Mutating a nanobody against ester cyclase

The target is ester cyclase: MDNGDLEKTYRSYIAVLNDRRLDDLDDFVHDQVVYNGEQWSRDKYRSLLAEDTRKIPDLHYEIQLLIADSTHVSCRLWFDCTPQGEFLGIDVAGRRVSFTEHVFYRFRAGRIEEVWSVIDTDGIRRQLAG

The starting nanobody, numbered sequentially along its chain, is: QLQLVESGGGLVQAGGSLRLSCTASGRTLRMGWFRQGPGKEREFVALIYVESGYTYYADSVKGRFTISRDNAKNTLYLQMNSLKSEDTAVYYCAADPQRAEYGPYRFYWGKGTRVTVSS

Modelled complex:
Amino acid sequence: MDNGDLEKTYRSYIAVLNDRRLDDLDDFVHDQVVYNGEQWSRDKYRSLLAEDTRKIPDLHYEIQLLIADSTHVSCRLWFDCTPQGEFLGIDVAGRRVSFTEHVFYRFRAGRIEEVWSVIDTDGIRRQLAG
Amino acid sequence: QLQLVESGGGLVQAGGSLRLSCTASGRTLRMGWFRQGPGKEREFVALIYVESGYTYYADSVKGRFTISRDNAKNTLYLQMNSLKSEDTAVYYCAADPQRAEYGPYRFYWGKGTRVTVSS
């Protein structure tokens, strides 16, 4: 088993997101993906990521912790950005917030087929409550 | 603690160019530009991550503005081309000397430099 293959693949995937090269997602995401229990097409996955970067022009995915085996990646992602309106039901309105996402990915044949994601929205609300 | 000094603002004709500078007094992990136009809220313009080199731009300035950094001089630049009247604003340099765990509560800010684009 080569855990380095998925770790390298995942770091390349994150680079694609940070470079806004969303047409390259075909190399990393299957044509169907299950996201938090909901079936999505790759086109839907791509469009939601594109919407995130439109709403958050300074969005940057930073890997804080990455663990991989032969079929899964788990990751702690950190964000520090200025969402330009509503984000996850919270009216951020151009204020700077930082938050984490904890995420597990299941890969098949080198591409993502399932994602389990939790974003720390309580942390966002605490920052905005002042 | 961290001090940021902007320069390079001024009056320029629409379609013209201007280069803003910001010198930081200490170590920074990321630096950027924000602007506040007349009667508007402060808005994001551009950001650079010092170590990785990733850059990000507001949609309104993509293709016209370029953010860059001279690491030896600890100086941030904003090259502004094809200027429009709506680019008129006070431009603020912003920086973080260290990563915050939660809440990016404290950008360090410069005092701002005024850019006026006349038609």

All structures and outcomes here are computed, with each verdict resting on a prediction model's score for the interface and not on an experiment.

Step 1. Binder Tyr54 rests against target Asn18, Asp19 and His60, while binder Arg106 grazes target Arg96. What happens with Tyr54→His and Arg106→Trp together?

Result: The pair is far inferior to the starting design by the score, and the model cannot place the binder confidently. A smaller ring at 54 or a bulky one at 106 could be responsible, but this step cannot separate them.

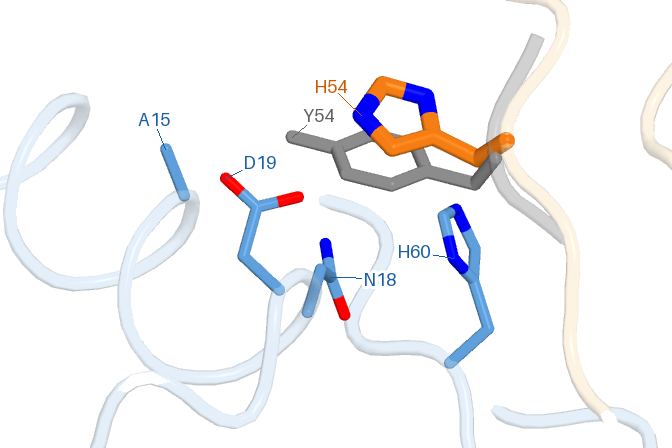
Tyr54→His and Arg106→Trp laid onto the earlier pose, with old side chains gray, new ones orange, and target Ala15, Asn18, Asp19 and His60 blue. The close-ups each come from a single predicted structure, whose polar contacts are dashed; the text goes by what most predictions agree on, which may be fewer bonds.

Step 2. Binder Asp96 forms a salt bridge with target Arg96 and lies near the like charge of target Asp80. How does Asp96→Tyr fare alongside Arg106→Lys, at the position that brushes target Arg96?

Result: These mutations are predicted to weaken binding greatly, and no reliable pose emerges. Tyrosine cannot form the salt bridge, which is a plausible cause, although neither mutation is tested alone.

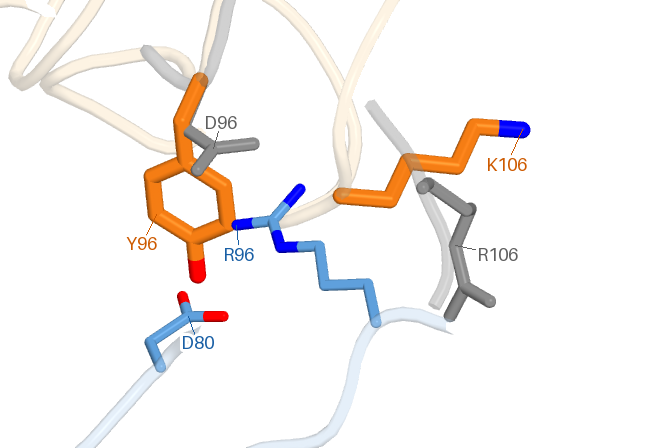
Asp96→Tyr and Arg106→Lys laid onto the earlier pose, with target Asp80 and Arg96.

Step 3. Binder Tyr49 lies against target His60. What does Tyr49→Pro do?

Result: Proline is computed to be highly unfavorable, leaving the binder's placement uncertain. It removes the aromatic ring and constrains the backbone, so lost packing and a distorted local fold are both possible reasons.

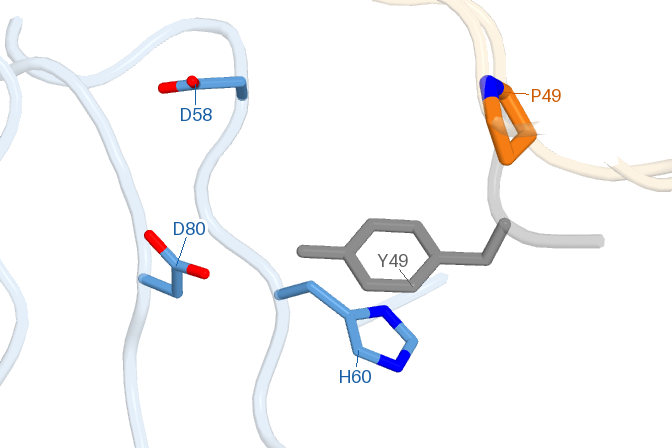
Tyr49→Pro with target Asp58, His60 and Asp80.

Step 4. Binder Phe107 leans on target Arg96. How does Phe107→Gln compare with the starting design?

Result: By the score it is far inferior, with no dependable pose. An aromatic face can pair well with arginine's flat, positive group, and glutamine probably cannot replace that surface.

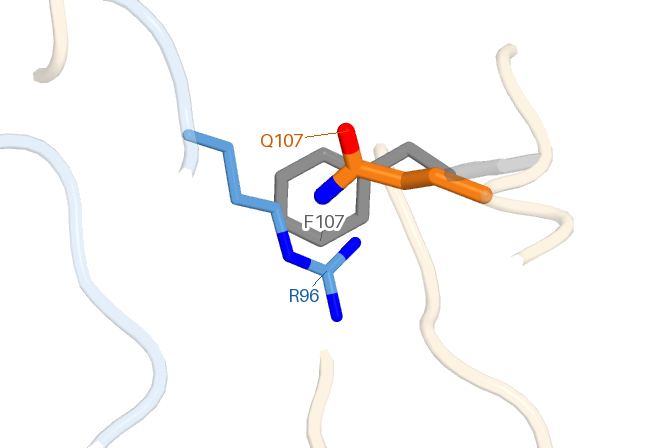
Phe107→Gln laid onto the earlier pose, with target Arg96.

Step 5. Binder Asp96 pairs with target Arg96, close to target Asp80. What follows from Asp96→Glu, which keeps the charge and adds one carbon?

Result: A large weakening of binding is predicted, and the model settles on no convincing complex. The longer acid may miss the target's arginine or come too near its aspartate. The starting design remains the best design so far.

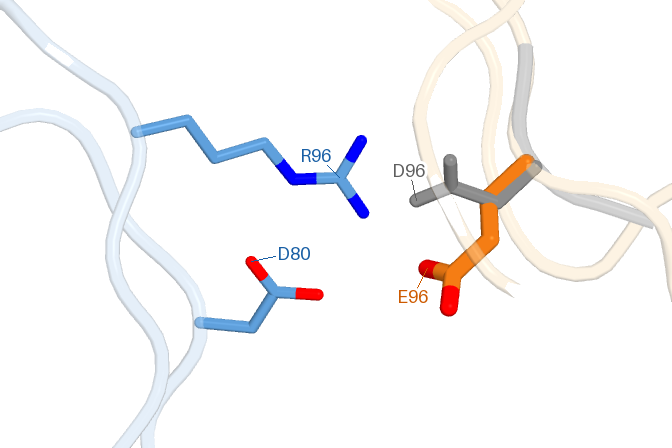
Asp96→Glu laid onto the earlier pose, with target Asp80 and Arg96.

Step 6. Binder Arg30 meets target Asp80 through packing, a salt bridge and a hydrogen bond to its backbone, while sitting near the positive target Arg96. What is the effect of Arg30→Lys?

Result: The mutation is computed to be favorable and is kept. Lys30 retains the salt bridge and hydrogen bond but gives up the packing. Its smaller charged tip may fit this spot more easily, although target Arg96 remains close.

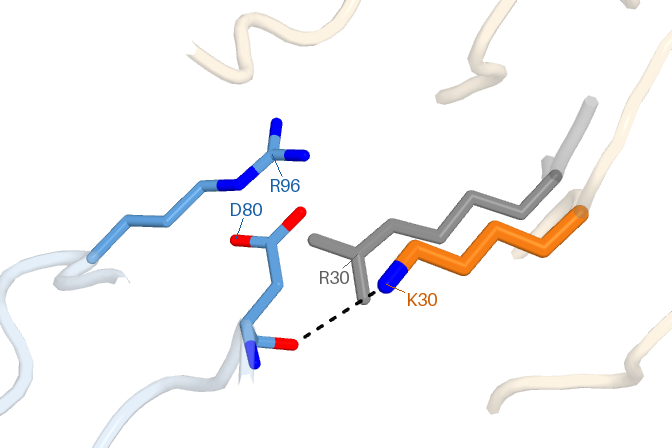
Arg30→Lys with target Asp80 and Arg96.

Step 7. With Lys30 in place, binder Phe107 still contacts target Arg96. What does Phe107→Tyr bring?

Result: Tyrosine is predicted to strengthen binding and is carried forward. It keeps an aromatic ring against target Arg96. No new hydrogen bond appears, so the contacts do not explain the gain.

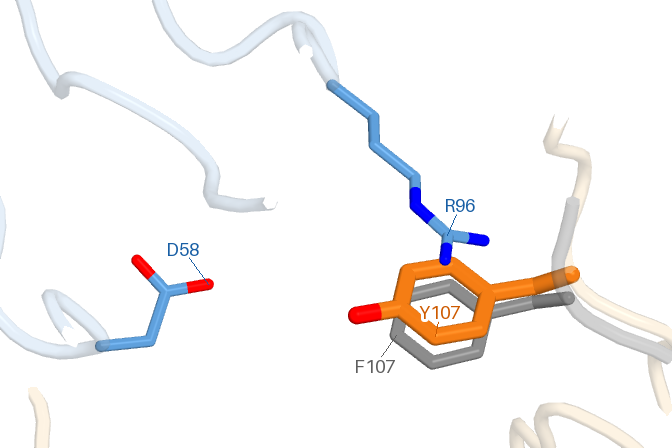
Phe107→Tyr with target Asp58 and Arg96.

Step 8. Binder Tyr54 spans target Asn18 and Asp19 on a helix and target His60 on a loop. How does Tyr54→Thr fare?

Result: The variant is inferior by the score to the best design so far and is dropped. Thr54 only skims target Asn18 and His60, suggesting that it is too short to cover the patch.

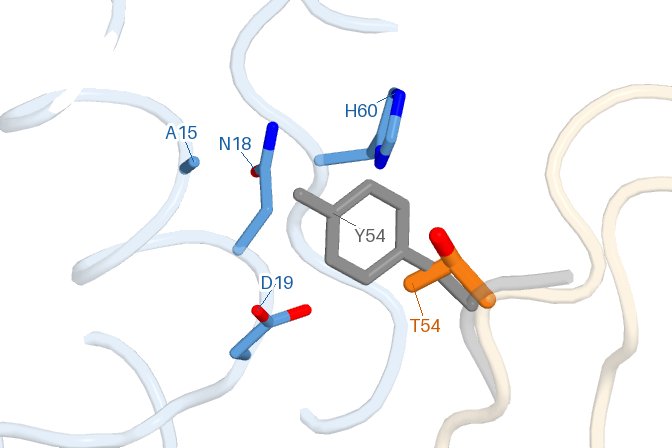
Tyr54→Thr with target Ala15, Asn18, Asp19 and His60.

Step 9. Binder Tyr105 sits against target Trp78, and binder Arg106 lightly touches target Arg96. What comes of Tyr105→Ser with Arg106→Glu?

Result: Together they are computed to be favorable, and both stay. Each new residue only grazes target Arg96, but binder Arg99 gains packing against target Glu62, as does binder Glu101 against target Trp78. The binder loop may settle differently, or a negative charge may suit the nearby target arginine. Neither mutation can be credited alone.

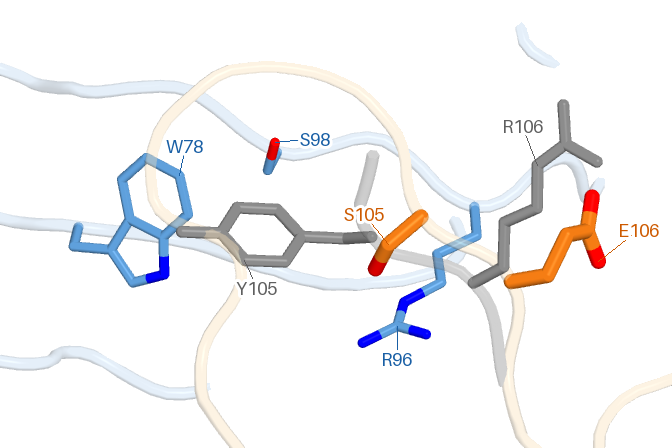
Tyr105→Ser and Arg106→Glu with target Trp78, Arg96 and Ser98.

Step 10. Binder Tyr107 rests on target Arg96. What happens with Tyr107→Trp?

Result: Binding is predicted to weaken sharply, so tyrosine stays. Trp107 still meets target Arg96, but binder Glu101 loses its packing against target Trp78. The cost in this design may therefore be indirect, arising elsewhere in the loop.

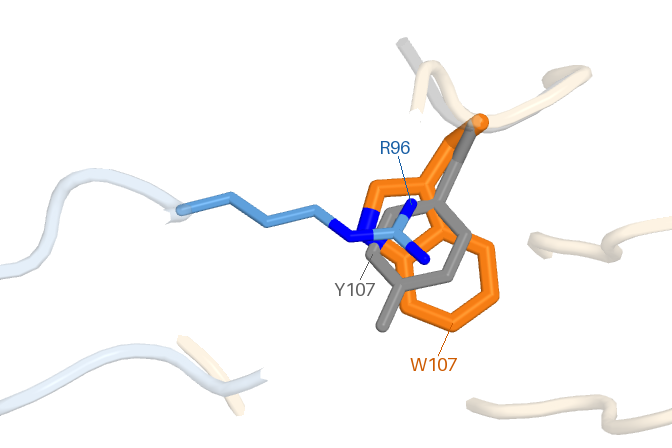
Tyr107→Trp with target Arg96.

Step 11. Binder Arg99 lies against target Glu62 and forms a salt bridge with it. What does Arg99→Trp do?

Result: It is computed to be strongly unfavorable and is discarded. Trp99 finds no lasting partner, and the pose shifts. Binder Leu29 and Lys30 now touch target Trp78, and binder Tyr49 reaches target Glu62. Meanwhile, binder Lys30 loses its hydrogen bond to the target Asp80 backbone, and binder Phe44 leaves target Pro57 and Asp58. The salt bridge probably helps hold the binder in position.

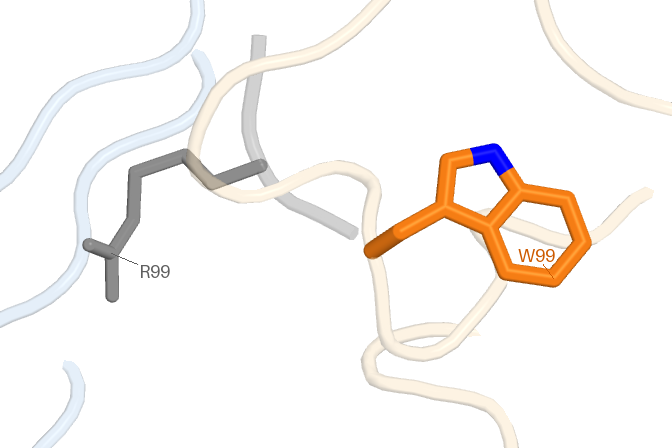
Arg99→Trp, with the old binder laid onto the new pose.

Step 12. Binder Lys30 engages both the charge and the backbone of target Asp80. How does Lys30→His compare?

Result: Histidine is far inferior by the score and yields no trustworthy pose, so lysine stays. Being shorter and mostly neutral, histidine is unlikely to reproduce the salt bridge that lysine and arginine both make.

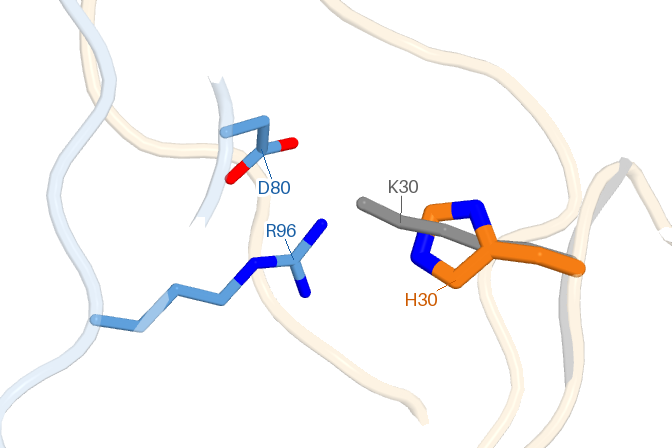
Lys30→His with target Asp80 and Arg96.

Step 13. Binder Ser52 has no consistent contact with the target. What is the effect of Ser52→Glu?

Result: This variant is superior by the score and becomes the best design so far. Glu52 has no regular partner either, but binder Tyr102 gains a hydrogen bond to target Glu62 and packing against target Glu62 and Gln64. Binder Arg99 and Glu101 lose their packing against target Glu62 and Trp78, respectively. The benefit seems indirect, and the contacts do not show how Glu52 causes it.

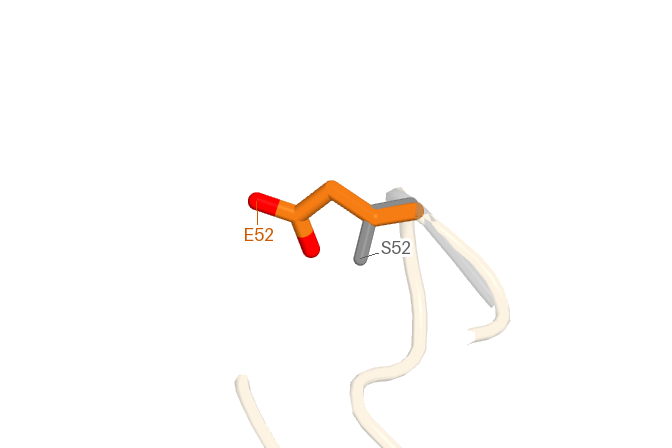
Ser52→Glu, with no target residue near enough to draw.

Step 14. The ring of binder Tyr49 contacts target His60. What follows from Tyr49→Ser?

Result: The mutation is predicted to weaken binding greatly and is not kept. Ser49 makes no stable contact, binder Tyr56 loses its hydrogen bond to the target Asn18 backbone, and binder Tyr102 lets go of target Glu62. Since both serine and proline fare badly, the ring itself probably matters, perhaps also supporting other contacts.

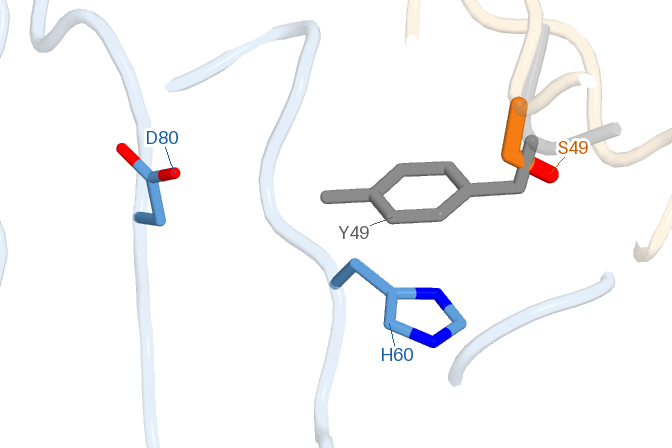
Tyr49→Ser with target His60 and Asp80.

Step 15. Binder Lys30 supplies a salt bridge and a hydrogen bond to target Asp80. What happens with Lys30→Tyr?

Result: Tyrosine here is computed to be very unfavorable and is set aside. It loses both links and merely brushes target Trp78. Binder Arg99 regains packing against target Glu62, but binder Tyr102 loses its contacts with target Glu62 and Gln64. As with histidine, the missing positive charge is the likely problem.

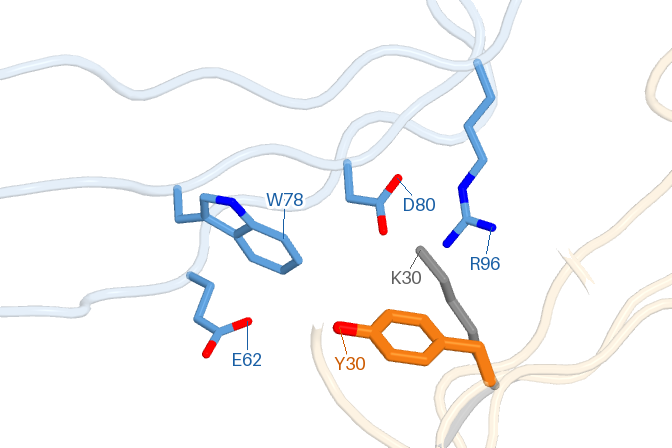
Lys30→Tyr with target Glu62, Trp78, Asp80 and Arg96.

Step 16. Binder Tyr107 lies against target Arg96. How does Tyr107→Trp fare now that the binder carries Glu52?

Result: The two designs are about level by the score, and tyrosine is retained. Trp107 again rests on target Arg96. The binder Glu101 packing lost in step 10 is already absent, which may be why the same mutation now has no clear cost.

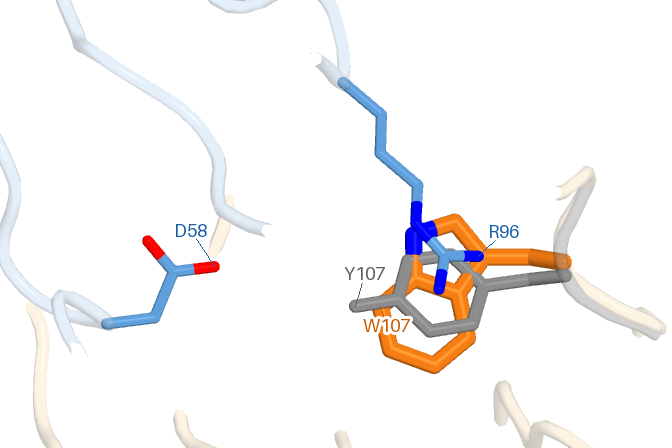
Tyr107→Trp with target Asp58 and Arg96.

The best design overall carries Arg30→Lys, Ser52→Glu, Tyr105→Ser, Arg106→Glu and Phe107→Tyr. It is far superior to the start by the score, and its interface is predicted with confidence.

Its sequence is: QLQLVESGGGLVQAGGSLRLSCTASGRTLKMGWFRQGPGKEREFVALIYVEEGYTYYADSVKGRFTISRDNAKNTLYLQMNSLKSEDTAVYYCAADPQRAEYGPSEYYWGKGTRVTVSS

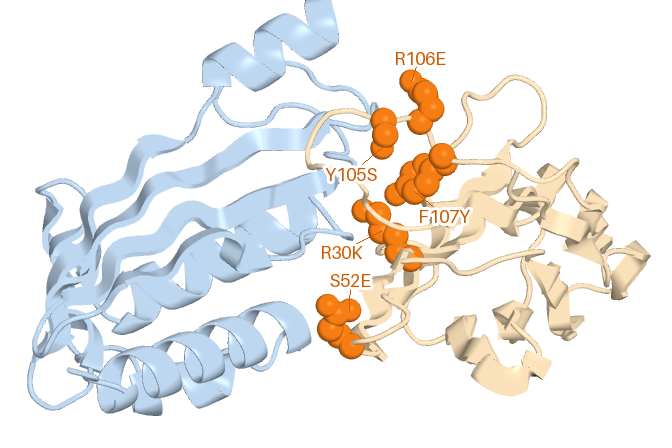
The final complex, with the target pale blue, the binder pale orange and side chains that differ from the start as orange spheres.

For this target, the predictions favor three well-placed charges on the binder. Position 30 needs a long, positive side chain for target Asp80, with lysine ahead of arginine. Position 99 suits arginine opposite target Glu62, and position 96 suits the short acid aspartate opposite target Arg96.

They also favor aromatic packing, with binder Tyr49 and Tyr54 around target His60 and a ring at binder position 107 against target Arg96. Tyrosine is the safest choice there, since tryptophan's effect depends on the rest of the design. In the final model, binder Phe44 and Tyr56 also cover the target loop from Pro57 to His60, binder Tyr102 meets target Glu62, Gln64 and Trp78, and binder Pro104 touches target Gln127, though no step varies these four. Binder Glu52 and the Ser105 and Glu106 pair are favored despite making little or no direct contact.

The predictions argue against replacing the binder's salt-bridging residues with neutral rings, lengthening its Asp96, or trading its aromatic side chains at 49, 54 and 107 for smaller, nonaromatic ones.